Mutating an antibody Fv against a pneumococcal glycosyl transferase

The target was a family 2 glycosyl transferase from Streptococcus pneumoniae, possibly a single domain of it: MSELISVVVPIYNTGKYLVECVEHILKQTYQNIEIILVDDGSTDNSGEICDAFMMQDNRVRVLHQENKGGQHKLKIWGLV

The starting antibody Fv, numbered sequentially along each chain, was: VH: EVQLQQSGPGLVKPSQTLSLTCAISGDSISSNRYRWNWIRQSPSRGLEWLGRTFRRSYWRNDYAVSVKSRITINPDTSKNQFSLQLNSVTPEDTAVYYCARMSIFIDGRKFAPYIDVWGQGTMVTVSS VL: QAVVTQPASVSGSPGQSITISCTGTSSDVGFYGAVSWYQQHPGKAPKLIIYEDKPADSGISYRFSGSKSGNTASLTISGLQAEDEANYYCSSFFINYSFGGGTKVTVL

Backbone model:
């Protein structure tokens, strides 16, 4: 069967653009994908958008983590 | 068939704590689709969103800046209820208080949360 | 501090169409924002009637419609009836949920 492709999307305060970004990924012709949205402690509506995508498409997973500056770069590396 | 039923006293003295409860029937308070809100309405301020609680990986609270120092919203999963506490009230806190369910939803290209279920309202007067 | 602005009042005669505006920024009303509309009769809780350009449910009269142009959302009530006399609120969400100041609709 076709191989699964994992797309990791780091997110911090990108609520204005996030819906369009994720919709473009979900609407690709290659459908055997998973999308891992990593909300790095957003203070805008980015986290809410992530939650809504996870509920509406079973290919979407969401991680919410605290934004602690440089400490978060190690957590992102552990997802893929 | 979702209903929100409010309870709590309608008269509170200045400097005391306003305390209200909202019981949920037809839904679980722990649902990841919904956010559980308190909103108040007065002639001077109109409709004013106060804050919400909801389940993510843990319980999250968001509070309006105007009341953030005085407000607490607590979920109670065993009773399927959530509460409002507003400390140090003044007559300016006199209002009709509503609890409300917010749905989160992406509609095409937009994130479009909306409040689709409202409690019956509780008139709270702050007076000596 | 996302603040959306509504006119204080709008009036019309039975059978006419009226429009209520809700103005904000691109983030709260415009391209990136989303707007909902609530109807409130005296002594009652608000009721969701429109979210974006869609009716809240099948019980909402087709006379109510929502639209958007630039940073202004509009609620239009066609075929105005006495029962439409109420207060109408728009709302937006970006960081916090916000309501407009409300518009009193009077049927002449």
């Amino acid at each position: 069967m076709s191989e699964l492709i994992s797309v990791v999307v780091p997110i911090y305060n990108t609520g204005k653009y996030l819906v369009e970004c994720v919709e473009h990924i979900l609407k690709q012709t290659y459908q055997n994908i998973e999308i891992i949205l990593v909300d790095d402690g957003s203070t805008d509506n980015s986290g809410e958008i992530c939650d809504a995508f996870m509920m509406q498409d079973n290919r979407v997973r969401v991680l919410h983590q605290e934004n602690k500056g440089g400490q978060h770069k190690l957590k992102i590396w552990g997802l893929v | 068939e979702v209903q929100l039923q409010q309870s709590g006293p309608g008269l509170v003295k200045p400097s005391q704590t306003l305390s209200l409860t909202c019981a949920i029937s037809g839904d679980s308070i722990s649902s990841n689709r919904y956010r559980w809100n308190w909103i108040r309405q007065s002639p001077s301020r109109g409709l004013e969103w106060l804050g919400r609680t909801f389940r993510r990986s843990y319980w999250r609270n968001d509070y309006a800046v105007s009341v953030k120092s005085r407000i607490t919203i607590n979920p109670d999963t065993s009773k399927n209820q959530f509460s409002l506490q507003l400390n140090s009230v003044t007559p300016e806190d006199t209002a009709v208080y509503y609890c409300a369910r917010m749905s989160i939803f992406i509609d095409g290209r937009k994130f479009a949360p909306y409040i689709d279920v409202w409690g019956q309202g509780t008139m709270v007067t702050v007076s000596s | 501090q996302a603040v959306v602005t509504q006119p204080a009042s709008v009036s019309g005669s039975p059978g006419q169409s009226i429009t209520i505006s809700c103005t904000g920024t691109s983030s709260d009303v415009g391209f990136y924002g989303a707007v909902s509309w609530y109807q409130q009769h005296p002594g009652k809780a608000p009721k969701l009637i429109i979210y974006e350009d869609k009716p809240a449910d099948s019980g909402i009269s087709y006379r109510f419609s929502g639209s958007k142009s630039g940073n202004t959302a509009s609620l239009t009530i066609s075929g105005l009836q006495a029962e439409d006399e109420a207060n109408y609120y728009c709302s937006s969400f970006f960081i916090n949920y916000s309501f407009g100041g409300g518009t009193k609709v009077t049927v002449l």

Every structure, and every gain, loss or lack of change described here, was computed rather than measured.

Round 1 changed G to N at light position 33, in CDR-L1, where the glycine had no steady contact with the target. Predicted affinity rose, and this design became the current lead. The asparagine only grazed target N45, while heavy I106 gained packing against target V19 and light F31 against target K16. The benefit may therefore have come from adjustments elsewhere in the interface.

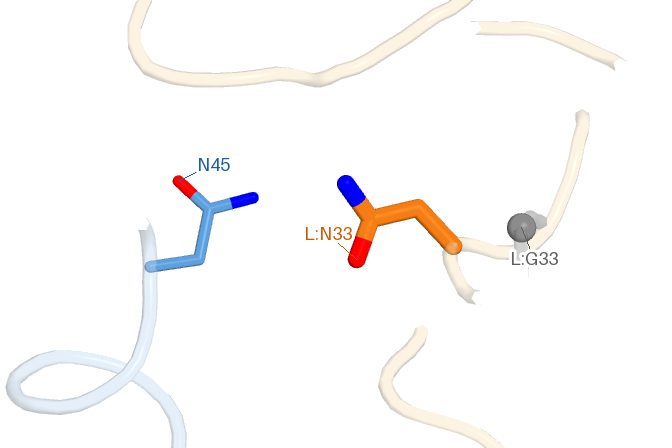
G to N at light position 33 is shown near target N45, with the old side chain gray, the new one orange and the target's residues blue. Here and below, any dashes link polar atoms that lie close in one sampled model; the text counts only contacts that most of the models share.

Round 2 changed R to K at heavy position 35, in CDR-H1, where the arginine formed salt bridges with target E48 and D51. Predicted affinity fell sharply, and the arginine stayed. The mutant complex could not be modelled reliably. Lysine kept the charge, so the broad guanidinium group of arginine was probably needed to engage both acids.

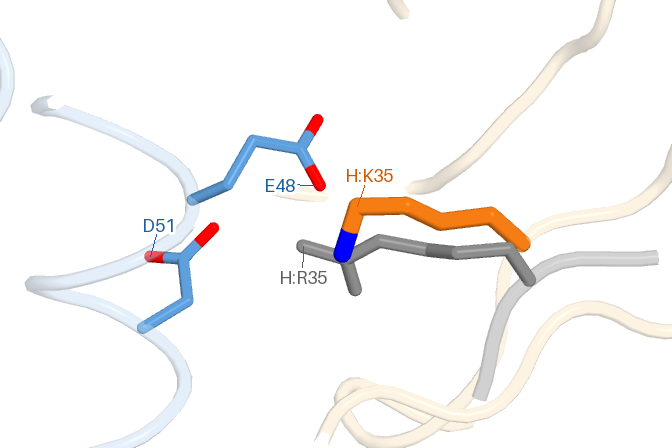
R to K at heavy position 35 is shown with target E48 and D51.

Round 3 paired Y to F at light position 32 with I to G at light position 95, in CDR-L3. The tyrosine lay against target K16; the isoleucine touched target D44 and hydrogen-bonded through its backbone to target N45. The pair was predicted to be neutral and was not kept. Phenylalanine preserved the contact with target K16, while glycine only skimmed target T43, D44 and N45. Neither the hydroxyl nor the isoleucine side chain seemed essential, though opposing effects could have cancelled.

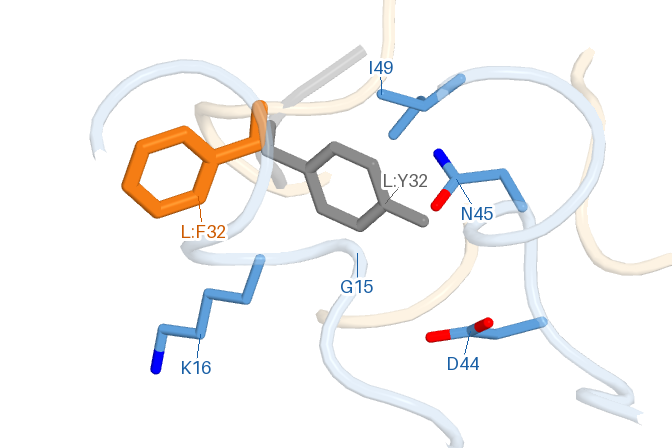
Y to F at light position 32 is shown with target G15, K16, D44, N45 and I49.

Round 4 changed N to H at light position 33, where the asparagine grazed target N45. The mutation was predicted to be beneficial and entered the current lead. Histidine hydrogen-bonded to the backbone of target G15, suggesting that its ring reached a partner the shorter asparagine had missed in this setting.

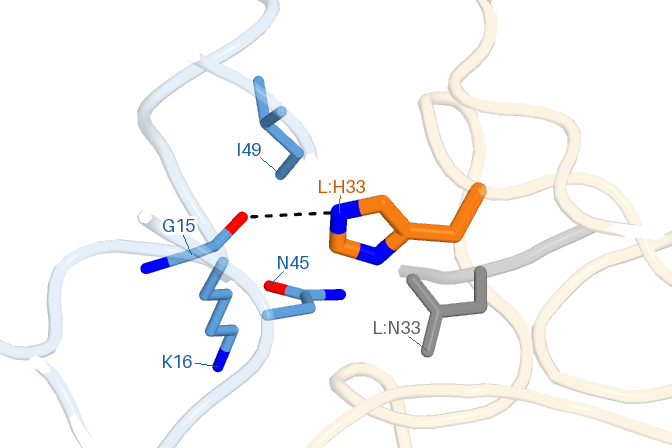
N to H at light position 33 is shown with target G15, K16, N45 and I49.

Round 5 combined I to F at heavy position 104, in CDR-H3, with I to S at light position 95. The heavy isoleucine rested on E48, A52 and M55 along a target helix, and the light one on target D44. Predicted affinity fell, and the current lead stood. Phenylalanine lost the contact with target A52, and serine only brushed target T43. This round alone could not separate their effects.

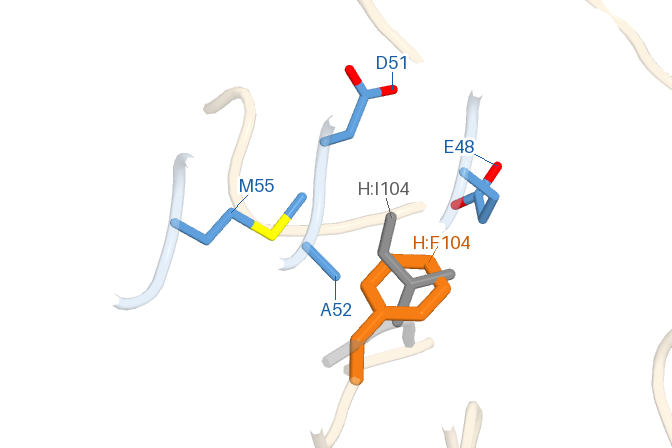
I to F at heavy position 104 is shown with target E48, D51, A52 and M55.

Round 6 made I to F at heavy position 104 alone, replacing the same contacts with target E48, A52 and M55. It was predicted to be strongly deleterious and was discarded. Again the ring missed target A52, probably fitting the helix surface less closely than branched isoleucine. The milder loss in round 5 suggested that light S95 had offset some of the damage.

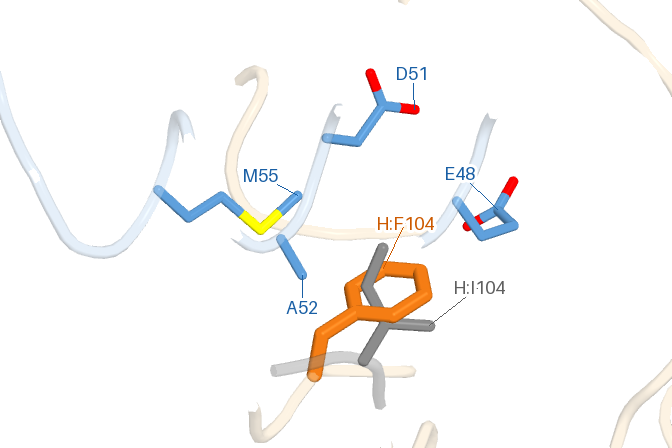
I to F at heavy position 104 is shown beside target E48, D51, A52 and M55.

Round 7 joined F to H at heavy position 111, in CDR-H3, with F to K at light position 94, in CDR-L3. Heavy F111 contacted target N45, E48, I49 and A52. Light F94 touched target G15, K16, D44 and N45, sharing a backbone hydrogen bond with the last. Predicted affinity fell steeply, so neither mutation was kept. Histidine packed only against target V19 and I49, and lysine scarcely reached the target loop from T43 to N45. Lost hydrophobic packing was a likely cause, at either site or both.

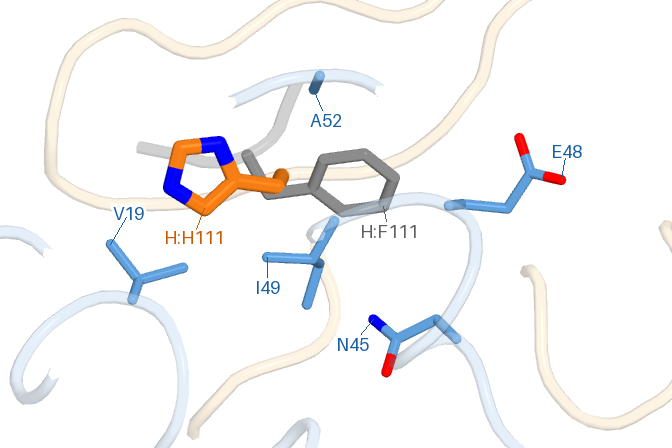
F to H at heavy position 111 is shown with target V19, N45, E48, I49 and A52.

Round 8 changed N to Y at heavy position 32, a CDR-H1 residue lying against target M55. The mutation was predicted to be deleterious and was dropped. Tyrosine still touched target M55, but heavy I104 lost target E48 as other contacts shifted. The larger ring may have disturbed its neighbors without finding a new partner.

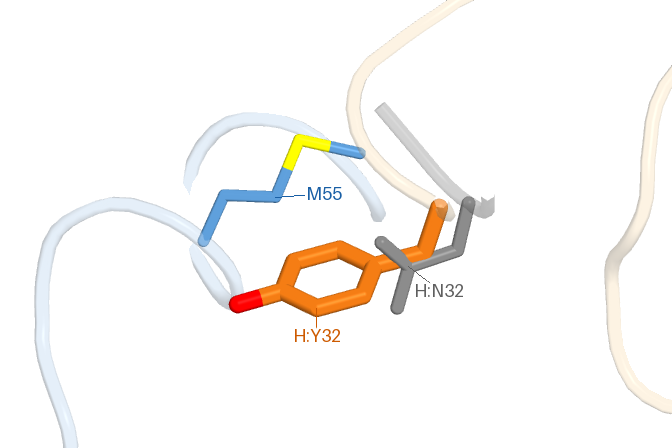
N to Y at heavy position 32 is shown with target M55.

Round 9 changed F to L at light position 94, where phenylalanine contacted target G15, K16, D44 and N45. Predicted affinity fell, leaving the current lead in place. Leucine made only glancing contact with target N45, and the backbone hydrogen bond disappeared. A new salt bridge between light D28 and target K16 apparently did not compensate. An aromatic ring may have helped hold the two backbones together.

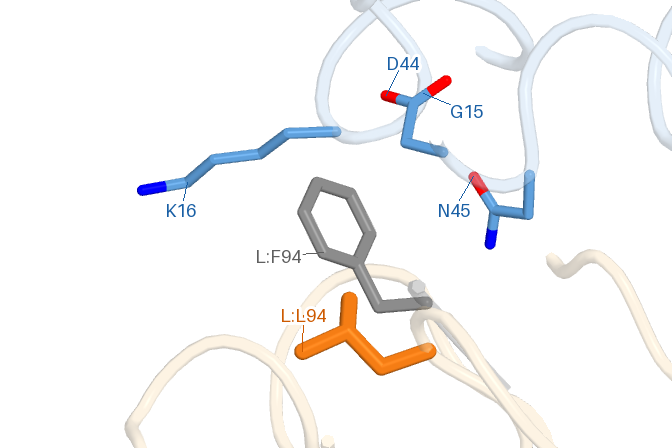
F to L at light position 94 is shown with target G15, K16, D44 and N45.

Round 10 changed I to T at heavy position 104, which sat against target E48, A52 and M55. A large fall in predicted affinity followed, and isoleucine was retained. Threonine hardly reached target E48 and A52 and no longer met M55. Although branched like isoleucine, it was probably too small and polar for this patch.

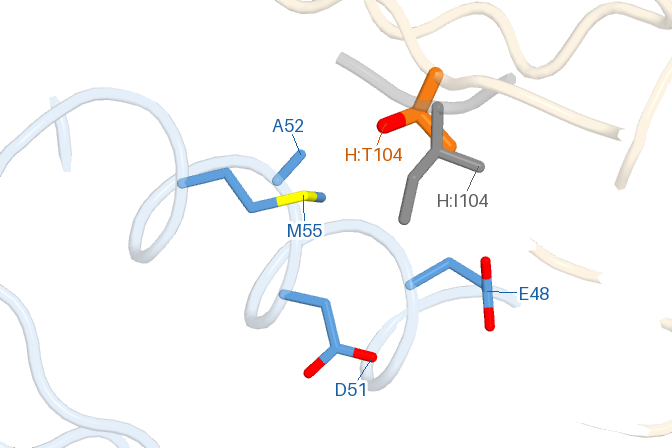
I to T at heavy position 104 is shown with target E48, D51, A52 and M55.

Round 11 combined A to Y at heavy position 112, in CDR-H3, with I to S at light position 95. The alanine had no stable target contact, and the isoleucine touched target D44. Predicted affinity rose, and both mutations joined the current lead. Tyrosine also made no lasting contact, and serine only brushed target T43 and D44, but heavy F105 gained packing against target Q56 and heavy I106 against target I49. Tyrosine may have reshaped its loop, or serine may have suited the polar target loop, as rounds 5 and 6 hinted. Neither was tested alone.

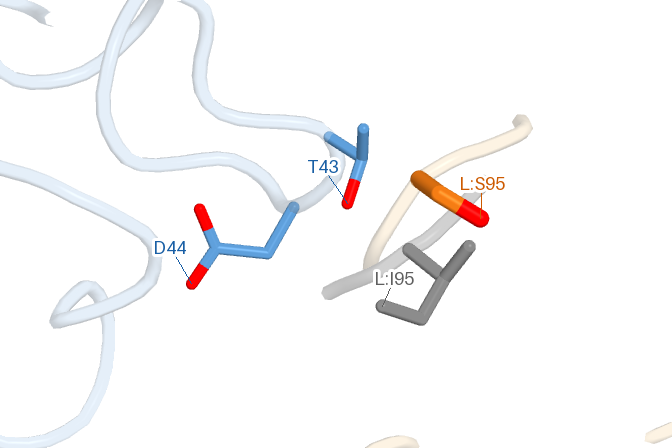
I to S at light position 95 is shown with target T43 and D44.

Round 12 changed F to Y at light position 94, which now lay against target D44 and shared a backbone hydrogen bond with target N45. The mutation was predicted to be neutral and was not adopted. Tyrosine preserved both interactions, consistent with the ring mattering and the hydroxyl adding little.

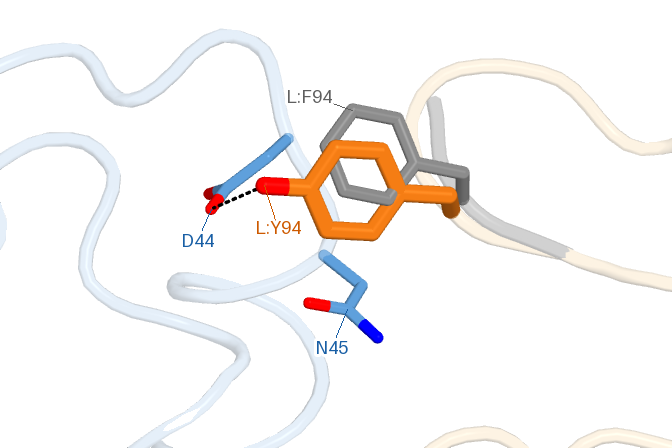
F to Y at light position 94 is shown with target D44 and N45.

Round 13 changed H to N at light position 33, where histidine by now hydrogen-bonded to target N45 instead of G15. Predicted affinity rose, making this the current lead. Asparagine again only grazed target N45, but heavy R109 gained a backbone hydrogen bond to target E23, and light S26 a hydrogen bond to target K16. Local contacts did not explain this reversal of round 4; the preference probably depended on the mutations added in round 11.

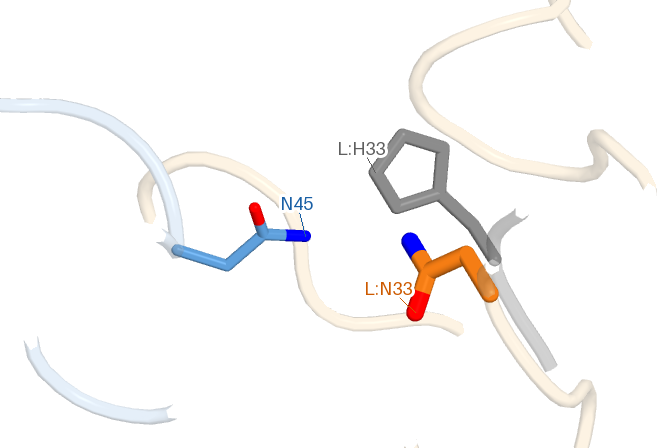
H to N at light position 33 is shown with target N45.

Round 14 paired F to V at heavy position 111 with S to T at light position 95. The phenylalanine rested on target E48 and I49, and the serine now hydrogen-bonded to the backbone of target T43. The pair was predicted to be strongly deleterious and was set aside. Valine kept only target I49, threonine traded the hydrogen bond for packing against target D44, and heavy I104 lost target A52 and M55. A poorer fit along the helix seemed likely, though neither mutation could be blamed alone.

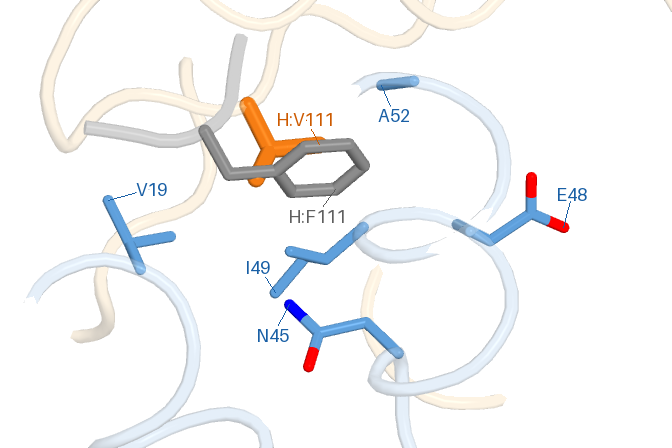
F to V at heavy position 111 is shown with target V19, N45, E48, I49 and A52.

Round 15 changed F to N at light position 93, in CDR-L3, where the ring lay against target E48 and the backbone hydrogen-bonded to target N45. Predicted affinity fell sharply, and the current lead was unchanged. Asparagine kept the backbone bond and formed a hydrogen bond to target E48, but heavy R56 lost its salt bridge to that glutamate. The new polar contact was apparently a poor substitute for the ring's packing.

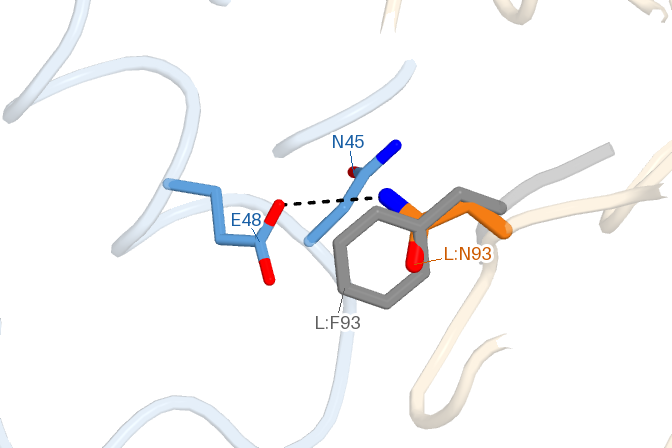
F to N at light position 93 is shown with target N45 and E48.

The best design came from round 13, with predicted affinity far above that of the start and a confidently modelled interface. It carried A to Y at heavy position 112, G to N at light position 33 and I to S at light position 95.

Its sequence was: VH: EVQLQQSGPGLVKPSQTLSLTCAISGDSISSNRYRWNWIRQSPSRGLEWLGRTFRRSYWRNDYAVSVKSRITINPDTSKNQFSLQLNSVTPEDTAVYYCARMSIFIDGRKFYPYIDVWGQGTMVTVSS VL: QAVVTQPASVSGSPGQSITISCTGTSSDVGFYNAVSWYQQHPGKAPKLIIYEDKPADSGISYRFSGSKSGNTASLTISGLQAEDEANYYCSSFFSNYSFGGGTKVTVL

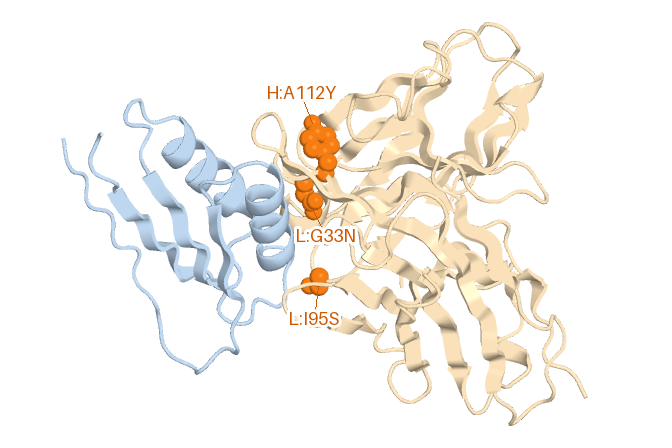
The whole final complex is shown with the target pale blue, the binder pale orange and the side chains that differ from the start as orange spheres.

Against this target, the predictions favored arginines facing the acidic helix: heavy R35 and R56 paired with target E48 and D51, and heavy R52 with E48. Beside them, the models favored hydrophobic packing, with isoleucine at heavy 104 against target A52 and M55, and phenylalanine at light 93 against target E48. Heavy F111 covered target E48 and I49, though it was only mutated in pairs. Heavy I106 against target V19, A52 and F53, and heavy R109 against target E20, extended the interface but were never varied.

Around the target loop from T43 to N45, the predictions favored phenylalanine or tyrosine at light 94 and, more tentatively, a small polar serine at light 95. An aromatic ring at light 32 lay against target K16, while the choice between asparagine and histidine at light 33 depended on the surrounding sequence. The models argued against lysine at heavy 35, tyrosine at heavy 32, phenylalanine or threonine at heavy 104, and removing the rings at light 93 and 94, even in exchange for a new hydrogen bond or salt bridge.